Editing a minibinder against a bacterial DUF5615 domain-containing protein

The starting design is a helical minibinder of 74 residues that lays its first two helices against a bacterial DUF5615 domain-containing protein. All structures and binding effects described here are predicted by computation, not measured in a laboratory.

Target sequence: MTFIKFHLDENVENAIAEGLRRRNIDVTTTAEVNLIGASDEQQTTFALTQKRIIFTHDADFLRLHQRQVEHAGIIYCRQGRRSIGEILQALWRIYLSHTTESMYQRLEFI

Starting binder sequence: MKLKILLLIIMKILINIFRKILGEEEEEGEDELQDIMFDIYDELEEEEEDNEEVFEKLVKILLRKFIKIVKRKQ

Co-folded model of the target and the binder:
Amino acid sequence: MTFIKFHLDENVENAIAEGLRRRNIDVTTTAEVNLIGASDEQQTTFALTQKRIIFTHDADFLRLHQRQVEHAGIIYCRQGRRSIGEILQALWRIYLSHTTESMYQRLEFI
Amino acid sequence: MKLKILLLIIMKILINIFRKILGEEEEEGEDELQDIMFDIYDELEEEEEDNEEVFEKLVKILLRKFIKIVKRKQ
């Protein structure tokens, strides 16, 4: 019942969405929901409303968390730090380890 | 109806049992188990349709690896 759903920021590689979907994980991307060019606050509001954990390469989401903006969970990976496969495996670990509830207002670095 | 979804449910149940036995601070063992689960799920995903024989084989493998990790970490 409490399986995590993801929302991927516009700079996130399409292959990550594809890998998560192959594993029957519910994912949206910024392009699919017509949020390209929307502010980080607008994306965070969308994700919060749908109880989706944001995966992003954009450090601006770290500042949202520091300012205590409400969110349903943020997972951050510095651009170029990990391969697609490494990111998929890290997101899989979080998917298995957490619930929608345990990710609320949580920030994870991978 | 989907064996792939059933496998995900089994995997989450095993993670909860793992934590009850070894505690939430056993991160290395839990990471190892989750990495094994990643590979096992991939093998089932290669089946275009639900395959009961492959599912049962993979669940048996998962349970053996679960027990082995738990015994090593106790």

On the binder's first helix, L8 and M11 rest against target W92, while K12 and R19 hydrogen-bond to the target backbone between Y95 and H98. The second helix runs from target S97 and R93, across W92, to R22 and R23. Each round edits the best design so far, called the incumbent, and is compared with it. Edited positions always belong to the binder.

Q: Round 1 is K12Y/Q34M. K12 touches target F3 and bonds to the backbone of Y95 and H98, while Q34 meets target W92, R93, L96 and S97. Is the pair affinity-enhancing, affinity-reducing or neutral?

A: Affinity-reducing, by prediction. No reliable bound arrangement emerges. Both edits alter hydrogen-bonding side chains, which may matter, but their effects cannot be separated.

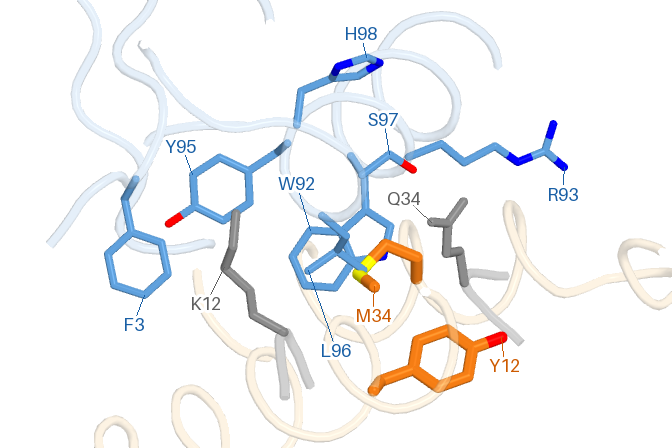
K12Y/Q34M is laid onto the incumbent's pose near target F3, W92, S97 and H98, with old side chains gray, new ones orange and target residues blue. Each close-up shows one of several predicted models, with close polar atoms joined by dashes; some don't hold up in repeat predictions, and the text doesn't count them.

Q: Round 2 is R19K/Y41I. R19 bonds to the backbone of target S97, and Y41 lies against target R23 and W92 while bonding to N24 and the R23 backbone. Should these edits go into affinity maturation?

A: No; they are predicted to undermine binding. The variant's placement is uncertain. Lysine has less reach than arginine and isoleucine lacks tyrosine's ring and hydroxyl, so either could be responsible.

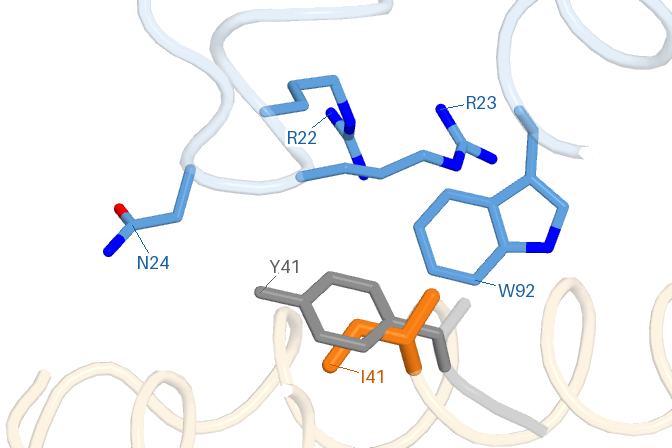
Y41I is shown with target R22, R23, N24 and W92.

Q: In round 3, K4 only grazes target N24, while M37 sits against target W92 and L96. What affinity change is expected for K4Q/M37W?

A: A decrease is expected. The complex cannot be modelled with confidence. Tryptophan may be too bulky here, although K4Q could contribute.

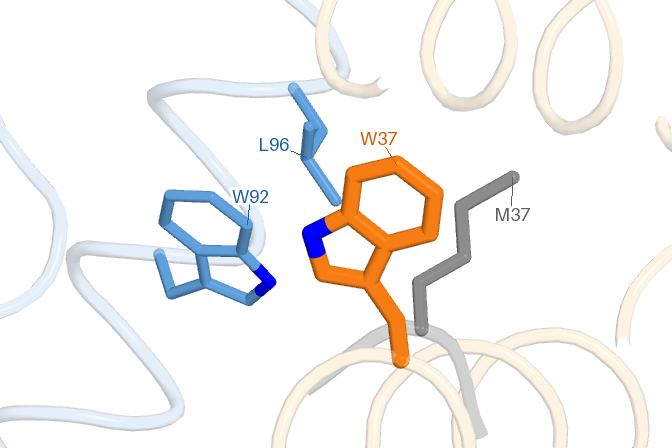
M37W appears beside target W92 and L96.

Q: Round 4 edits only Y41, the second-helix residue spanning target R23, N24 and W92. What happens to binding in the Y41G variant?

A: It is predicted to go down, and no dependable pose is found. Glycine removes the whole side chain and favors helices poorly, so both contact and local structure probably suffer.

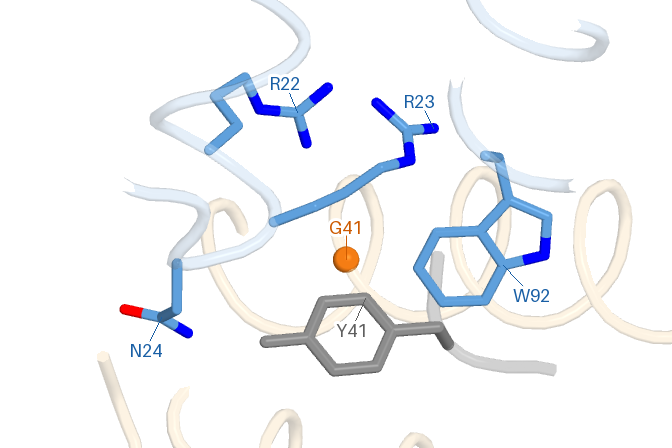
Y41G is laid onto the incumbent's pose near target R22, R23, N24 and W92.

Q: Second-helix F38 nestles among target R23, L88, Q89 and W92. Suppose round 5's F38M were present. Would this become a poorer binder?

A: No, it is predicted to be a far better one, and it becomes the incumbent. M38 keeps the same neighbors, while binder M37 loses touch with target W92. The contacts alone do not explain the gain, but a flexible chain may fit this spot better than a rigid ring.

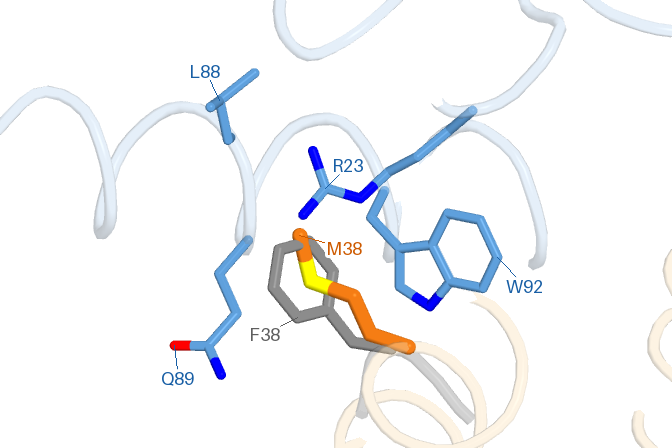
F38M is shown among target R23, L88, Q89 and W92.

Q: Round 6 changes E30, which hydrogen-bonds to target S97 from the second helix. Is E30I harmful or helpful to the complex?

A: Harmful, as modelled. I30 makes no lasting target contact, and binder I9 leaves target F3. Binder K12 and I15 gain contacts with target L96, and binder Q34 bonds to the target R93 backbone, but these apparently cannot offset the losses.

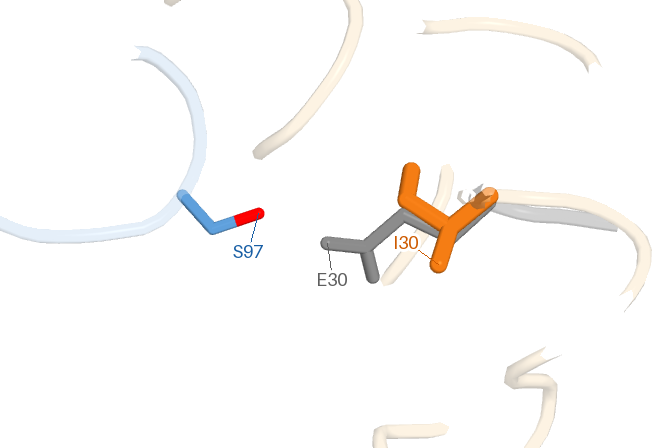
E30I appears beside target S97.

Q: Round 7 is Q34A. Q34 leans on target R93 and L96, bonds to S97 and makes a backbone hydrogen bond to W92. How would you categorize the edit's effect on affinity?

A: It is predicted to be affinity-enhancing, and it joins F38M in the incumbent. A34 keeps the target W92 bond and R93 contact but gives up the rest. Small, helix-favoring alanine may let the helix sit more comfortably.

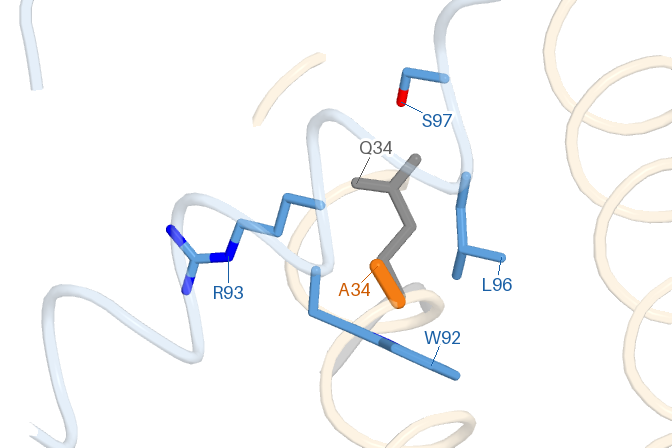
Q34A is shown with target W92, R93, L96 and S97.

Q: Round 8 moves to K73, on the third helix and without persistent target contact. Does K73Y belong in a matured binder?

A: It is optional; predicted binding is about the same, and the incumbent keeps K73. Tyrosine does not engage the target either, which probably explains the indifference.

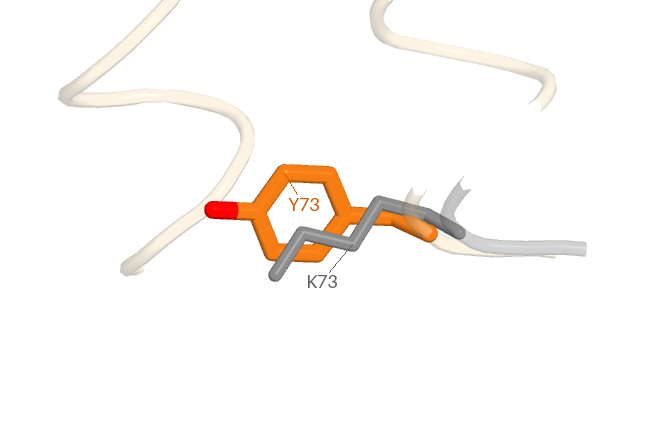
K73Y is shown with no target residue near enough to draw.

Q: In the incumbent, Y41 presses against target R23 and W92 and bonds to N24. What affinity change is expected from round 9's Y41M?

A: A large predicted decrease. M41 still touches target R23 and W92 but loses the N24 bond. Greasy contact alone seems insufficient, suggesting that tyrosine's hydroxyl, its flat ring or both matter.

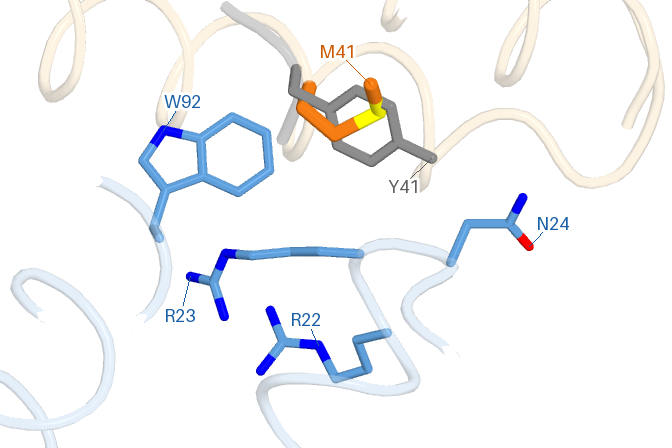
Y41M appears with target R22, R23, N24 and W92.

Q: Round 10 is M38F/D42E. M38 sits among target R23, L88, Q89 and W92, and D42 forms a salt bridge with target R23. What happens to binding?

A: It is computed to fall sharply. F38 keeps the same partners, and E42 pairs with both target R22 and R23. Binder M37 regains target W92, while binder D35 loses target Q89. The returning ring is a plausible cause given round 5, and the added salt bridge does not rescue the pair.

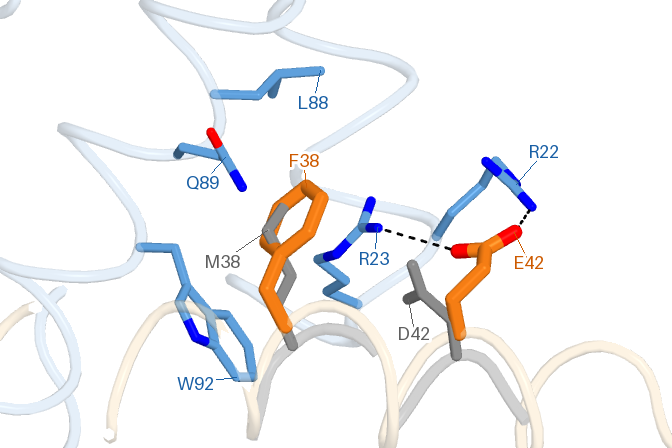
M38F/D42E is shown with target R22, R23, L88, Q89 and W92.

Q: I15 brushes target L96 and S97, while A34 lies by target W92 and R93. With round 11's I15E/A34R, would this be a poorer binder?

A: Yes, a far poorer one by prediction, with no convincing bound pose. Arginine could crowd and repel target R93, and glutamate would put a charge beside nonpolar target L96. Either might be to blame.

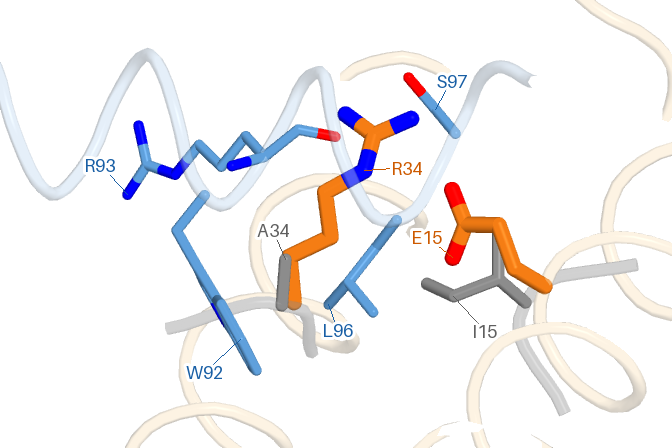
I15E/A34R appears near target W92, R93, L96 and S97.

Q: Round 12 is I15T/D31L. I15 lightly touches target L96 and S97, and D31 makes a salt bridge with target R93. Does the pair help or harm the complex?

A: It is predicted to harm it. T15 settles against target L96 and S97, but L31 hardly reaches R93. Binder D35 also loses target Q89 and its R93 salt bridge, and binder R19 loses its bond to target S97. The polar losses probably outweigh the closer fit, though neither edit is tested alone.

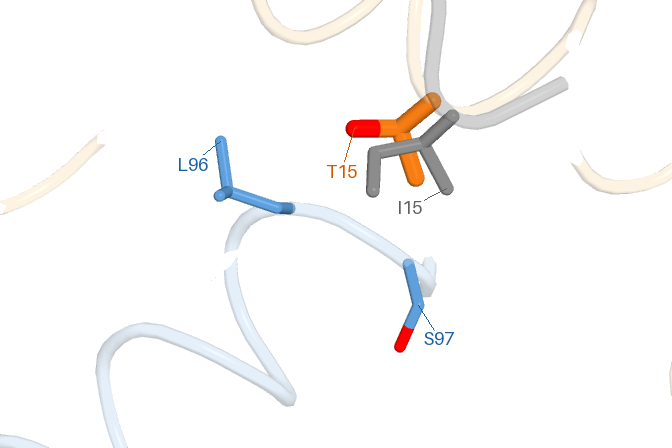
I15T is shown beside target L96 and S97.

Q: Round 13 is M37D/Y41E. M37 covers target L96, and Y41 meets target R23, N24 and W92. Does this count as enhancing affinity, reducing it or neither?

A: Strongly reducing, in the prediction. The binder finds no trustworthy placement. Burying acidic groups against leucine and tryptophan would likely be costly, since they must shed water to get there.

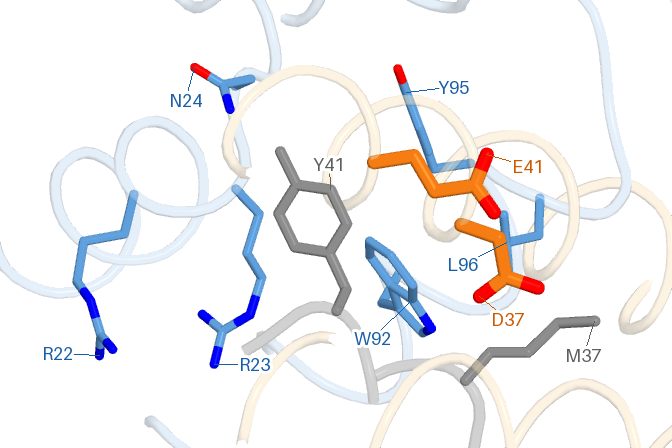
M37D/Y41E is laid onto the incumbent's pose near target R23, N24, W92 and L96.

Q: Round 14 changes first-helix L8, which rests on target W92. Should L8E be taken forward?

A: No; it severely undermines predicted binding, leaving the pose unresolved. This single edit suggests that the target's tryptophan needs a nonpolar neighbor here.

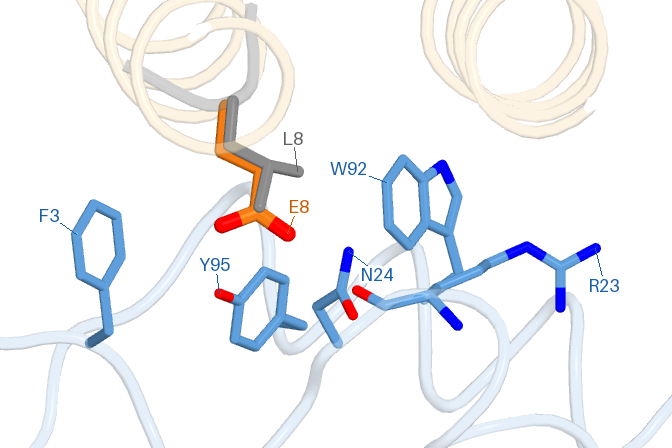
L8E appears with target F3, R23, N24, W92 and Y95.

Q: Round 15 replaces D42, the salt-bridge partner of target R23. What change in affinity should we expect from D42P?

A: A large computed decrease, with no well-defined complex. Proline removes the negative charge and cannot donate a backbone hydrogen bond, so it may also distort the second helix.

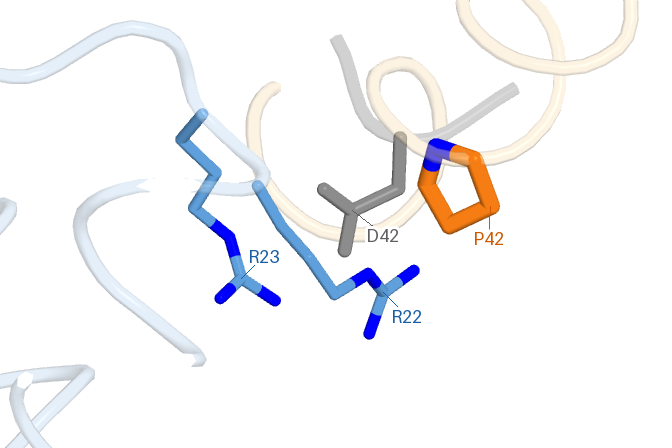
D42P is laid onto the incumbent's pose beside target R22 and R23.

Q: Round 16 returns to E30 and its hydrogen bond with target S97. What does E30D do to binding?

A: Modelled binding goes down. D30 keeps the charge but holds no stable target contact. Since isoleucine also loses the bond, this position seems to need a polar group with enough reach.

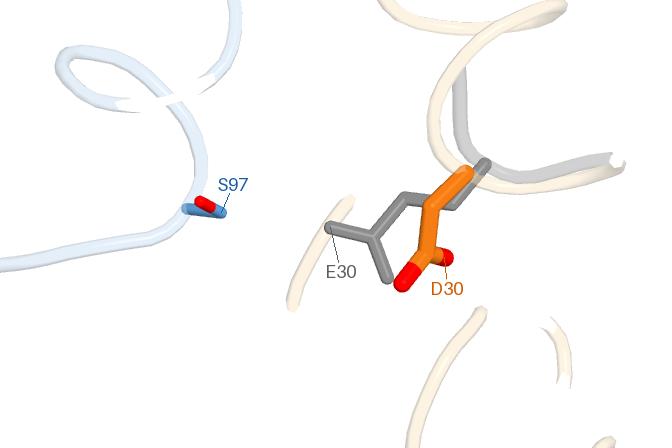
E30D is shown with target S97.

Q: Suppose M38, surrounded by target R23, L88, Q89 and W92, were the only residue changed. Would round 17's M38F make a poorer binder?

A: Yes, a far poorer one is predicted. F38 has the same neighbors, binder M37 regains target W92, and binder D35 loses target Q89. The ring alone thus produces a loss like that of round 10, probably through its shape, while the effect of D42E stays unknown.

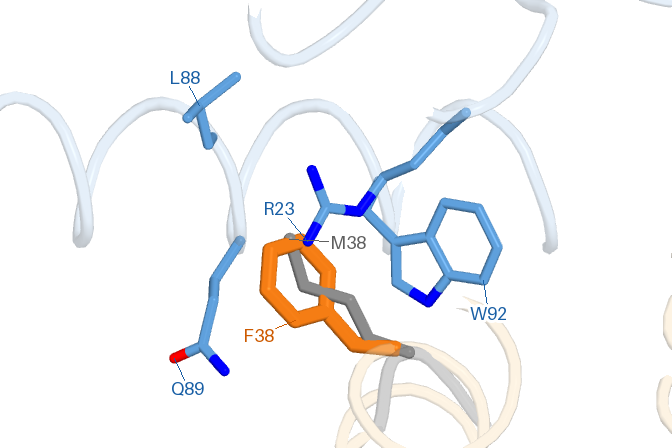
M38F appears among target R23, L88, Q89 and W92.

Q: Round 18 is L8F/R19A. L8 contacts target W92, and R19 lies against target S97 and bonds to its backbone. Is the pair helpful or harmful?

A: Very harmful, by prediction. F8 reaches target F3, W92 and Y95, and binder E45 gains a bond to target N24, but A19 no longer engages the target. Binder I9, M11 and A34 lose their packing against target F3, W92 and R93, respectively. The larger ring may displace its neighbors, or the missing arginine may loosen the helix's hold.

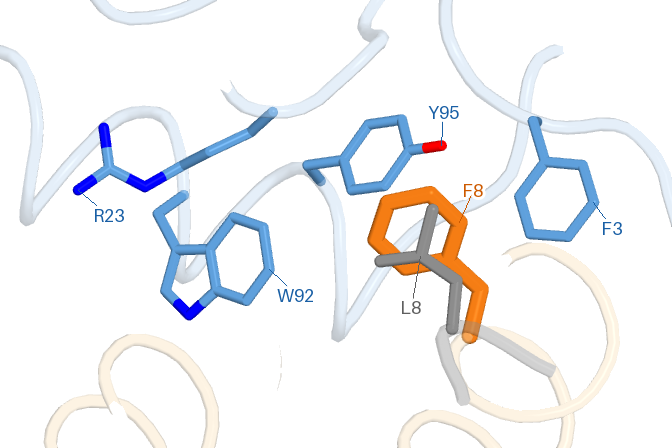
L8F is shown with target F3, R23, W92 and Y95.

Q: Round 19 is M1N/E45I. Binder M1, at the chain's tip, skims target N24, and second-helix E45 now only grazes target R22. Is the pair affinity-enhancing, affinity-reducing or neutral?

A: Affinity-enhancing, as computed, and both edits enter the incumbent. N1 remains marginal, while I45 lies against target R22 and R23. Isoleucine may suit the hydrocarbon stems of these arginines, although its effect is not isolated from M1N.

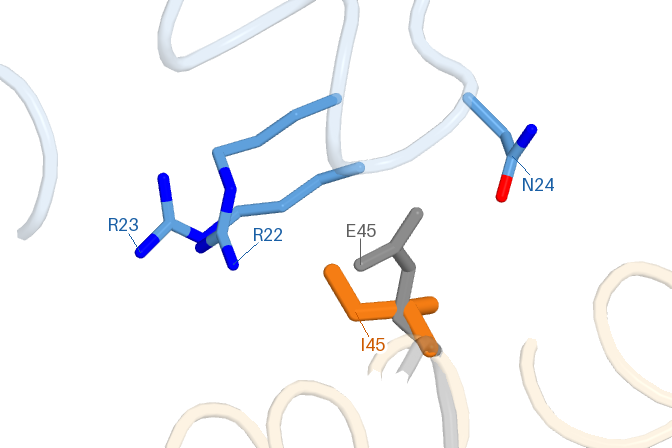
E45I appears beside target R22, R23 and N24.

The best design overall carries M1N/Q34A/F38M/E45I. It is predicted to be far better than the start, and its interface is modelled with confidence.

Final binder sequence: NKLKILLLIIMKILINIFRKILGEEEEEGEDELADIMMDIYDELIEEEEDNEEVFEKLVKILLRKFIKIVKRKQ

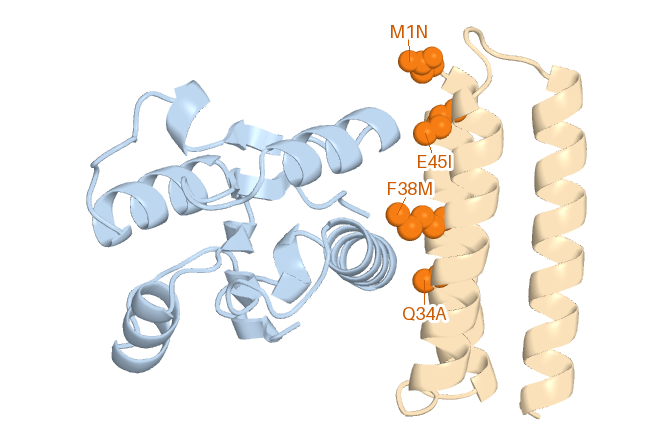
The final complex shows the target in pale blue and the binder in pale orange, with the side chains of M1N/Q34A/F38M/E45I as orange spheres.

The predictions favor a closely fitted nonpolar center around target W92 and L96, built from binder L8, M11, M37 and M38. The clearest preference is methionine over phenylalanine at 38, and small alanine does better than glutamine at 34. Position 41 favors tyrosine, which combines packing with a hydrogen bond to target N24.

Around that center, the favored design keeps K12 and R19 bonded to the target backbone, D31 and D35 paired with target R93, and D42 paired with target R23, though much of the evidence comes from combined edits. Glutamate is the best residue tried at 30, even though its bond to target S97 does not appear in the final model. Isoleucine at 45 is favored in company with N1.

The predictions argue against charge or added bulk in the center, glycine or proline in the contacting stretch of the second helix, and shortening the polar side chains that reach target S97.